The target is a serine hydrolase domain-containing protein from Peronosporaceae.

Target sequence: MTATRVLSRCTDRKLRLLCLHGMYQDAATFSAKTKPLRGATDVDLVFLDGPFTIVPPILARQSKRPSTSNVASSKAKRVRCAKKKTEFRAWWRPLGIHQEDASNLDGDRDVLINFLREKLDEVGDVDGVVGFSQGASLAAWMCSQQARAELQWSPKLAVLVGSYLGSPQYSLDSGVLPDIASLHVFGSNDYVIPASKSQQVVDIFKQEETIENRVLTSVHTQGHVIPKCDASRELFKSFLSLQQLRLLGKPSISSSTSSESSEREDLAPSEALASQRACVL

Starting binder: SAKERILERIERLIEALEEAREKVERRVARAGRLTERLYFEFAVLDNKIAFLEEVKEEIEEEEDE

Predicted structure:
């Protein structure tokens, strides 16, 4: 019994993470962008297409007809079989892009919540979320008490890259659930989402942290990207390996090669000053 | 070595797109706010980079059985 359970847990379960792209992206694009998360840790990444198709600003000036007819099909696409056009998708339509009336934002929220509930049920056994930009803002809200009540589910871990406080419809005012492990990654040279915006999200998560080291932060010196340097790959690997141990009781496959202490040995005064040497250079 | 030359050309294209994306970010900084148009310009470049990185990986993986 005991040996069988240990072997079953070590071989049968992977962390399963919903992956949430940025605005104007889609599941296929995000699969390409999350390579740093896949190479070092045995995780199951599920990529969702946002429920709204957005007309690009150039085409919007030439056309008055919004094209938002398809909630991306509930059949989550596994592979990039898409030789077709890139779709510009979003989790909601920000005011000023396809919304001139704030009352329509509540409609988008209802669509998104129903979409997420359907996908969580369809996929099953989701342990956490990974988000970039708008997708990270959504992922942050999914860690809230409000989101838990509305989705009847909450993540046990989150990786938030270039996050920010989204629109009031997805606020963190209800509080962040205290036992969620989170890794917050953002750039000191990010001019799309300034580091101060991402730090606001960190501060809220830290306010609710009840167990030391449950909220981790890494600042890099690149722009608005998921960083790909070796230091960042090791950081993603270390964080996810800790969550595999915490949630599934099993060590990482690559635990013999990781060393987070090497990142600490580079605590030069310039890094303390700039807070950005983690991935750069 | 033809494969190596193709990969090097793809890498140069990626680097050029990364430079263009950085220029858009600097335009956002200069404008003092993120506009819908600037964000779209950024996103298109970011999507192209992601596509080329995927192509590069696929070519690298074709090397051997």
């Amino acid at each position: 019994m005991t040996a069988t359970r240990v072997l079953s847990r070590c071989t049968d379960r992977k962390l399963r993470l919903l992956c949430l792209h940025g605005m104007y992206q889609d599941a296929a694009t995000f699969s390409a962008k999350t390579k740093p998360l896949r190479g070092a840790t045995d995780v199951d990444l599920v990529f969702l297409d946002g429920p709204f198709t957005i007309v690009p600003p150039i085409l919007a000036r030439q056309s008055k007809r919004p094209s938002t007819s398809n909630v991306a099909s509930s059949k989550a696409k596994r592979v990039r079989c898409a030789k077709k056009k890139t779709e510009f998708r979003a989790w909601w339509r920000p005011l000023g892009i396809h919304q001139e009336d704030a009352s329509n934002l509540d409609g988008d929220r209802d669509v998104l919540i129903n979409f997420l509930r359907e996908k969580l049920d369809e996929v099953g056994d989701v342990d956490g979320v990974v988000g970039f930009s708008q997708g990270a803002s959504l992922a942050a809200w999914m860690c809230s008490q409000q989101a838990r009540a509305e989705l009847q589910w909450s993540p046990k871990l989150a990786v938030l890259v270039g996050s920010y406080l989204g629109s009031p419809q997805y606020s963190l005012d209800s509080g962040v659930l205290p036992d969620i492990a989170s890794l917050h990654v953002f750039g000191s040279n990010d001019y799309v989402i300034p580091a101060s915006k991402s730090q606001q999200v960190v501060d809220i998560f830290k306010q609710e942290e009840t167990i030391e080291n449950r909220v981790l932060t890494s600042v890099h010196t690149q722009g608005h990207v998921i960083p790909k340097c070796d230091a960042s790959r090791e950081l993603f690997k270390s964080f996810l390996s800790l969550q595999q141990l915490r949630l599934l009781g099993k060590p990482s496959i690559s635990s013999s090669t990781s060393s987070e202490s090497s990142e600490r040995e580079d605590l030069a005064p310039s890094e303390a000053l700039a807070s950005q040497r983690a991935c750069v250079l | 070595s033809a494969k190596e030359r193709i990969l090097e050309r793809i890498e140069r294209l990626i680097e050029a797109l990364e430079e263009a994306r950085e220029k858009v970010e600097r335009r956002v900084a200069r404008a003092g706010r993120l506009t819908e148009r600037l964000y779209f310009e950024f996103a298109v470049l970011d999507n192209k980079i992601a596509f080329l990185e995927e192509v590069k990986e696929e070519i690298e993986e074709e090397e051997d059985e």

All structures and binding effects here are computed rather than measured, and the predictions may be mistaken.

## Round 1: E36W/F40A

In the binder's second helix, E36 rests against the target's P57 and I97, and F40 against its Y24, P56, P57 and F88. What happens when the first grows to tryptophan and the second shrinks to alanine?

Result: Predicted affinity is much lower, so the starting design remains the baseline. W36 reaches the target's M23, P94 and I97, but A40 keeps only the prolines. The binder moves, and its N47 loses a hydrogen bond to the target's Q25. Giving up the aromatic contacts with Y24 and F88 is a plausible cost, though neither change is tested alone.

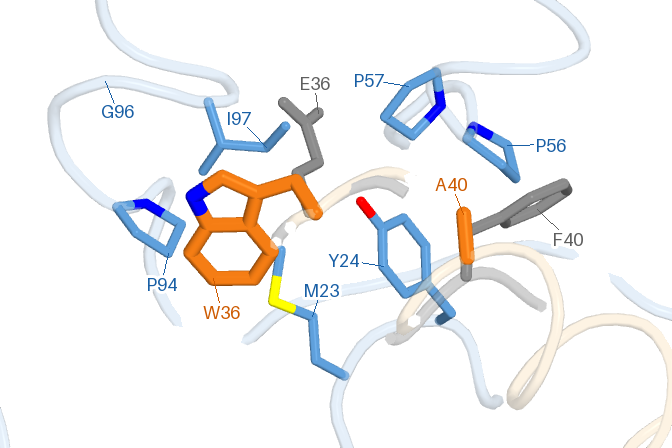
E36W/F40A near the target's Y24, P56, P57 and I97, with old side chains in gray, new ones in orange and target residues in blue. In every panel, a dashed line is a polar contact in that particular model; the text counts only contacts that most of the models share.

## Round 2: E25H/N47Y

The binder's E25, in the first helix, hydrogen-bonds to the backbone of the target's Y191 and H224 and touches Y191, V192 and G223, close to the negative D190. Its N47, in the second helix, hydrogen-bonds to the target's Y24 backbone and Q25 and touches T29. How do rings fare at these polar sites?

Result: The pair ranks worse and is dropped. H25 avoids the like charge and bonds to the target's N189 and Y191 backbone, but Y47 only grazes T29. The loss of asparagine's hydrogen bonds may outweigh any relief at position 25.

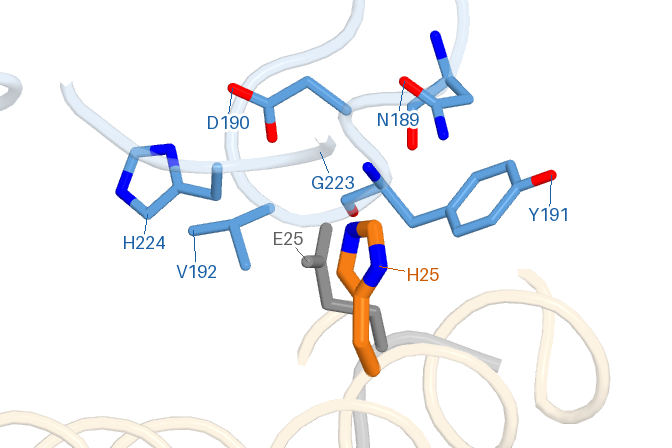
E25H beside the target's N189, D190, Y191 and H224.

## Round 3: V44F/E53M

Along the binder's second helix, V44 just brushes the target's F88, while E53 forms a salt bridge with its K228. What do two larger hydrophobic side chains do here?

Result: The calculation disfavors them, and the baseline stands. F44 finds no lasting partner, and M53 lies against the target's P36 instead of pairing with K228. The design probably surrenders a useful charge pair for little new packing.

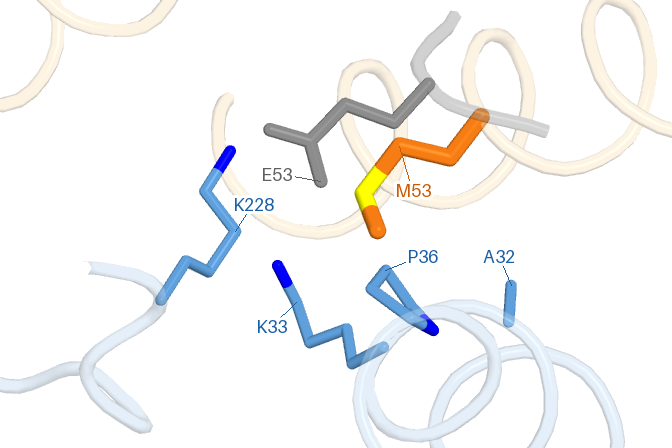
E53M with the target's P36 and K228.

## Round 4: R21F

R21, in the binder's first helix, makes only glancing contact with the target's V225. How does phenylalanine compare?

Result: This change is predicted to be very harmful and is discarded. The binder can no longer be placed reliably on the target. Arginine's faint contact does not explain so large an effect.

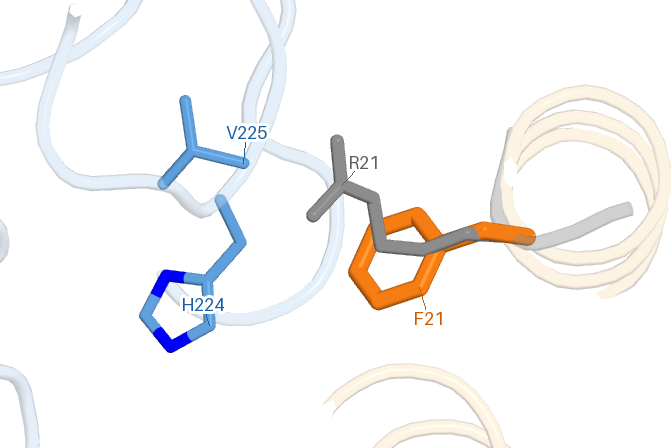
R21F near the target's H224 and V225.

## Round 5: E36D/A50M

The binder's E36 touches the target's P57 and I97, and A50, farther along the same helix, skims its T29, A32 and K33. What follows from shortening the acid and lengthening the alanine to methionine?

Result: The design ranks far worse, leaving the baseline as it is. With no dependable model of the complex, the cause is uncertain. Aspartate may have too little reach, or methionine may crowd the facing target helix.

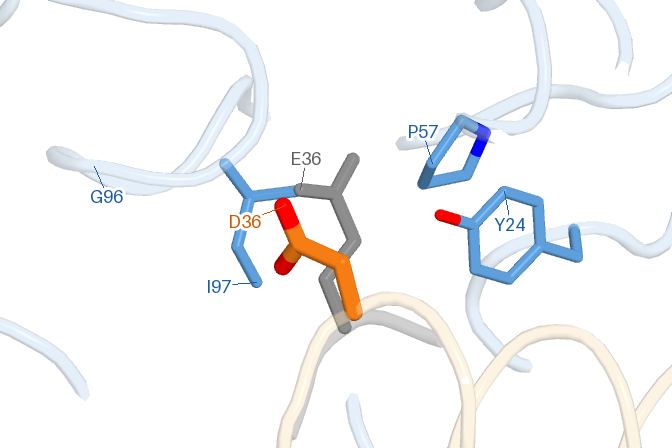
E36D among the target's Y24, P57, G96 and I97.

## Round 6: R37M/N47L

In the second helix, the binder's R37 leans on the target's I58 but sits near the similarly positive R61. Its N47 hydrogen-bonds to the target's Y24 backbone and Q25. What is the effect of making both nonpolar?

Result: The pair is expected to reduce affinity sharply and is not kept. The modelled binding arrangement becomes uncertain. Leucine is about the size of asparagine but cannot make its side-chain hydrogen bonds, a likely cost, although R37M may contribute too.

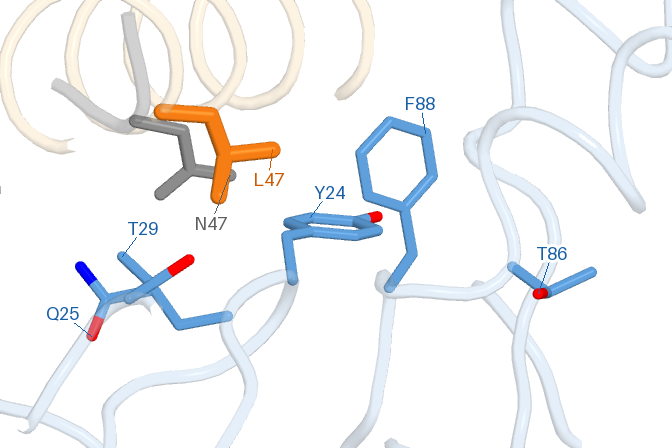
R37M's companion change, N47L, near the target's Y24, Q25 and T29.

## Round 7: E25Q/Y39F

The binder's E25 bonds to the target's Y191 and H224 backbone, next to the acidic D190. Y39, in the second helix, nestles among the target's M23, Y24 and V192 and hydrogen-bonds to S133. What comes of removing the charge from one and the hydroxyl from the other?

Result: Predicted affinity is higher, and E25Q/Y39F becomes the baseline. The binder settles somewhat differently. Its Q25 keeps the Y191 backbone bond but not the one to H224, and F39 keeps its hydrophobic neighbors without the S133 bond. The binder's V44 now meets the target's F88, while its E36 leaves I97. Relief of repulsion from D190 is a reasonable explanation, but the two changes cannot be credited separately.

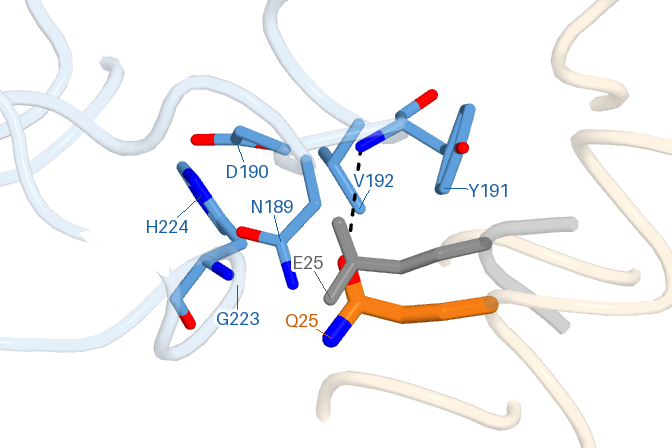
E25Q next to the target's D190, Y191, V192 and H224.

## Round 8: L34F/E36A

L34, in the loop between the binder's helices, touches the target's V192, and the nearby E36 touches its P57. How does the design respond to a larger residue at 34 and a smaller one at 36?

Result: The calculation strongly disfavors the combination, so it is set aside. F34 adds contact with the target's I193, while A36 scarcely reaches Y24, P57 or I97. The extra loop contact may not make up for the packing lost at 36, or the ring may itself fit poorly.

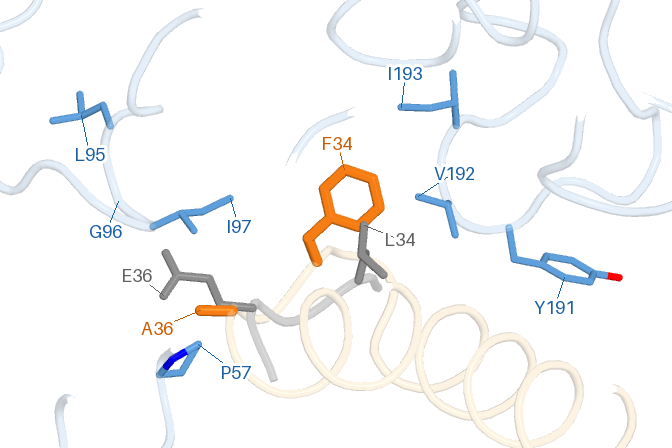
L34F/E36A with the target's P57, I97, V192 and I193.

## Round 9: A29K

Near the end of the binder's first helix, A29 sits against the target's Y191. What does a long, positively charged side chain do in its place?

Result: A29K is predicted to be helpful and joins the baseline. K29 still lies against Y191 and now hydrogen-bonds to it as well. Elsewhere, the binder's E36 gains the target's P94 and its F40 loses P57. Lysine probably suits tyrosine because its carbon chain can rest on the ring while its tip offers a polar partner.

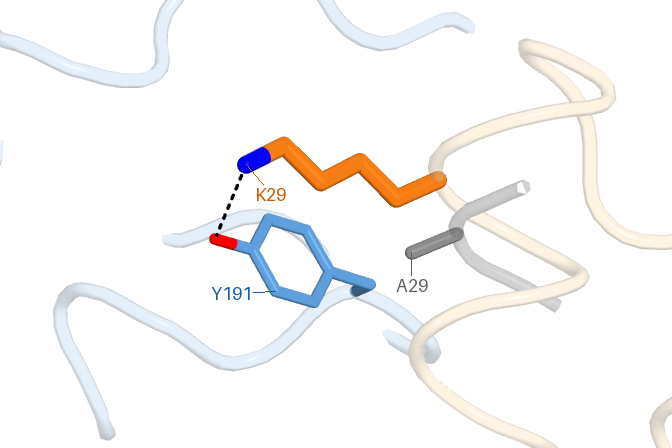
A29K beside the target's Y191.

## Round 10: Q25I/L34Q

The binder's Q25 bonds to the target's Y191 backbone and touches Y191 and V192, while its L34 also touches V192. What if the polar site turns hydrophobic and the hydrophobic site polar?

Result: Predicted affinity is far lower, and neither change is carried forward. I25 touches Y191 without the hydrogen bond, and Q34 hardly engages V192. The binder is displaced, its F42 losing V192 and its D46 losing a bond to the target's Q25. Each new side chain seems mismatched to what its predecessor did.

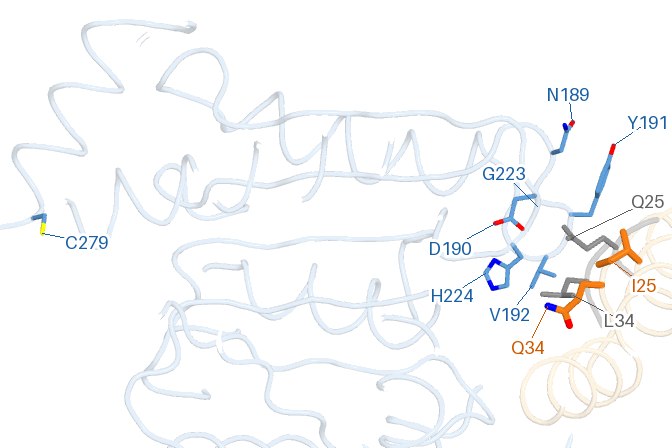
Q25I/L34Q around the target's Y191 and V192.

## Round 11: G32T/N47H

G32, in the binder's loop, has no consistent contact with the target, whereas its N47 hydrogen-bonds to the target's Y24 backbone and Q25. How do threonine and histidine perform there?

Result: They rank far worse, and the baseline is unchanged. No trustworthy binding arrangement emerges. Histidine is polar but may not reproduce asparagine's bonding geometry. Replacing glycine could also strain the loop, since glycine allows backbone angles that threonine resists.

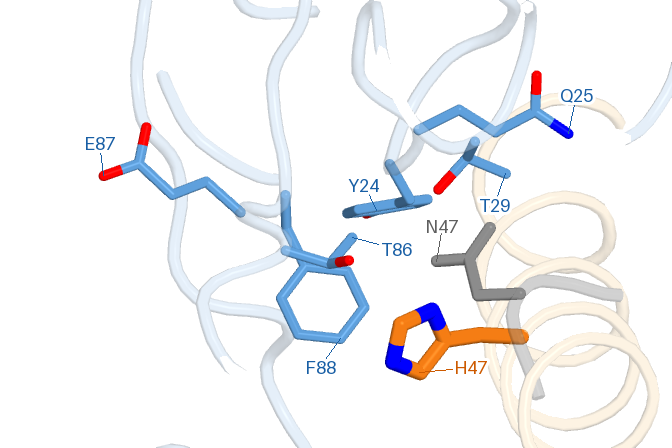
N47H near the target's Y24, Q25, T29 and F88.

## Round 12: R33V/A50L

The binder's loop residue R33 makes no persistent target contact, and its A50 lightly touches the target's T29, A32 and K33. What do branched hydrophobic residues bring to these positions?

Result: A large drop in affinity is expected, so the pair is dropped. V33 stays clear of the target, and L50 presses against T29, A32 and K33. Meanwhile the binder's D46 and N47 lose their bonds to the target's Q25, and its V44 loses F88. Leucine may wedge the helix away from these partners, which would also fit round 5, though R33V could play a part.

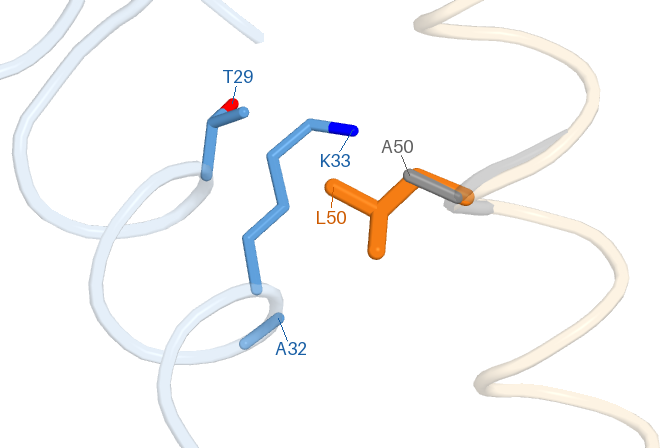
A50L against the target's T29, A32 and K33, with the old binder laid onto the new pose.

## Round 13: Q25M

The binder's Q25 touches the target's Y191 and V192 and hydrogen-bonds to the Y191 backbone. How does methionine, similar in length but nonpolar, compare?

Result: The calculation heavily disfavors Q25M, and glutamine stays. M25 touches both neighbors but lacks the hydrogen bond. The binder repositions, its N47 losing the bond to the target's Q25 and its E54 losing A32. This single change suggests that packing alone is insufficient at position 25, in keeping with the isoleucine of round 10.

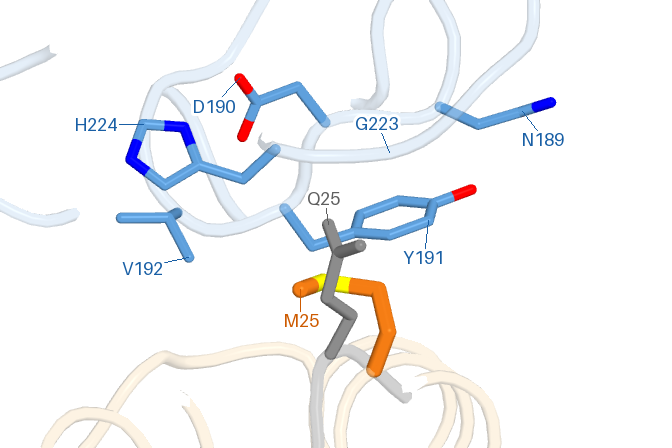
Q25M near the target's D190, Y191 and V192.

## Round 14: V28I/F42H

V28, in the binder's first helix, only just reaches the target's Y191. F42, in the second, lies against the target's V192 and H224. What happens with a slightly longer side chain at 28 and a more polar ring at 42?

Result: The design ranks better and becomes the baseline. I28 makes fuller contact with Y191, and H42 retains V192 and H224. As the binder adjusts, its E36 and F40 regain the target's P57, while E36 leaves P94 and the binder's Q25 leaves V192. Isoleucine may fill a small gap, and histidine may suit a partly polar site, but their contributions are not separated.

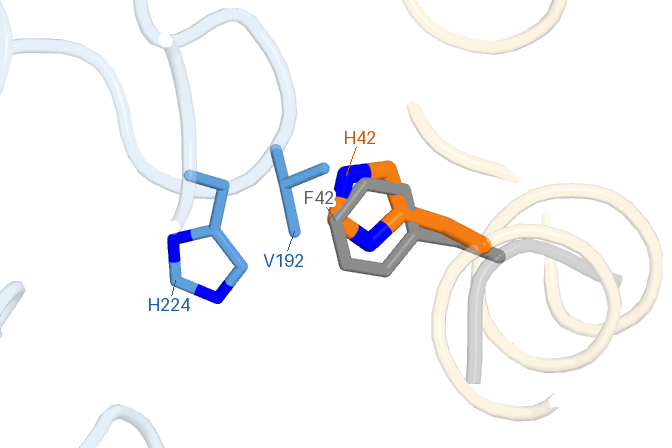
F42H with the target's V192 and H224.

## Round 15: H42V/A43T

The binder's H42 touches the target's V192 and H224, and the adjacent A43 faces its Y24. How do two beta-branched residues fare in this stretch of helix?

Result: They are predicted to be strongly harmful and are not kept. V42 loses H224, while T43 touches the target's Q25 as well as Y24. The binder's D46 no longer bonds to that glutamine, its own Q25 loses the Y191 backbone bond, and its V44 leaves F88. Valine may be too short and threonine too bulky, and both tend to suit helices poorly.

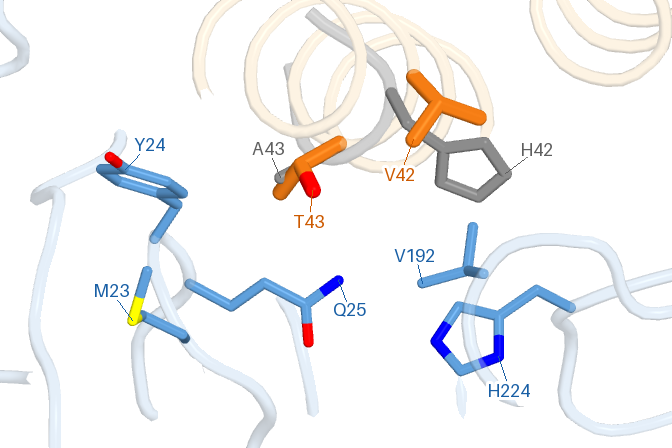
H42V/A43T among the target's Y24, Q25, V192 and H224.

## What the predictions favor

The best design is the baseline from round 14, carrying E25Q/V28I/A29K/Y39F/F42H. It ranks far better than the start, and its interface is modelled with confidence.

Final binder: SAKERILERIERLIEALEEAREKVQRRIKRAGRLTERLFFEHAVLDNKIAFLEEVKEEIEEEEDE

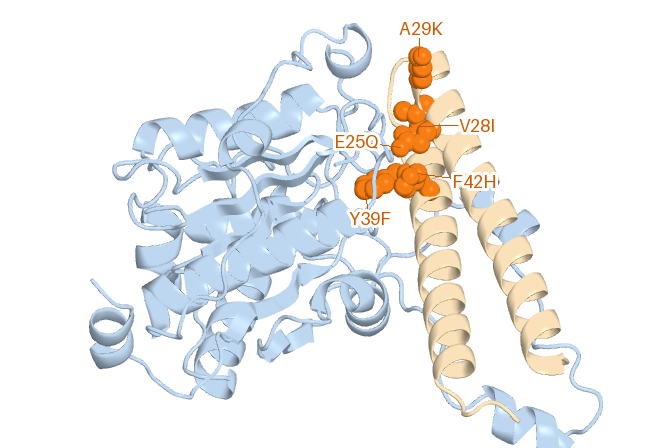
The whole final complex, with the target in pale blue, the binder in pale orange and side chains that differ from the start as orange spheres.

Around the target's Y191, the predictions favor a neutral hydrogen-bonding side chain at binder position 25, with I28 and K29 resting on the tyrosine. The K29 hydrogen bond of round 9 does not appear in the final model, so its packing is the steadier feature.

The center of the interface favors hydrophobic groups and rings. The binder's L34 and F39 cover the target's V192 and L281, with F39 also reaching M23 and Y24. The binder's F40 meets the target's Y24, P56, P57 and F88, and a ring at 42 spans the target's V192 and H224. The binder's E36 is long enough to touch the target's P57 and I97 and bond to Y24.

Farther along, the favored design keeps D46 and N47 hydrogen-bonded to the target's Q25, flanked by small alanines at 43 and 50. Acids face the target's lysines: D46 pairs with K33, E18 and E53 with K228, and E57 with K35.

The clearest things to avoid, each tested alone, are methionine at binder position 25 and phenylalanine at 21. Paired changes also argue, less directly, against replacing N47, E36 or E53, shrinking the rings at 40 and 42, or enlarging A43 and A50. In these predictions, added hydrophobic contact does not pay when it costs the binder its hydrogen bonds to the target's Q25 and Y191.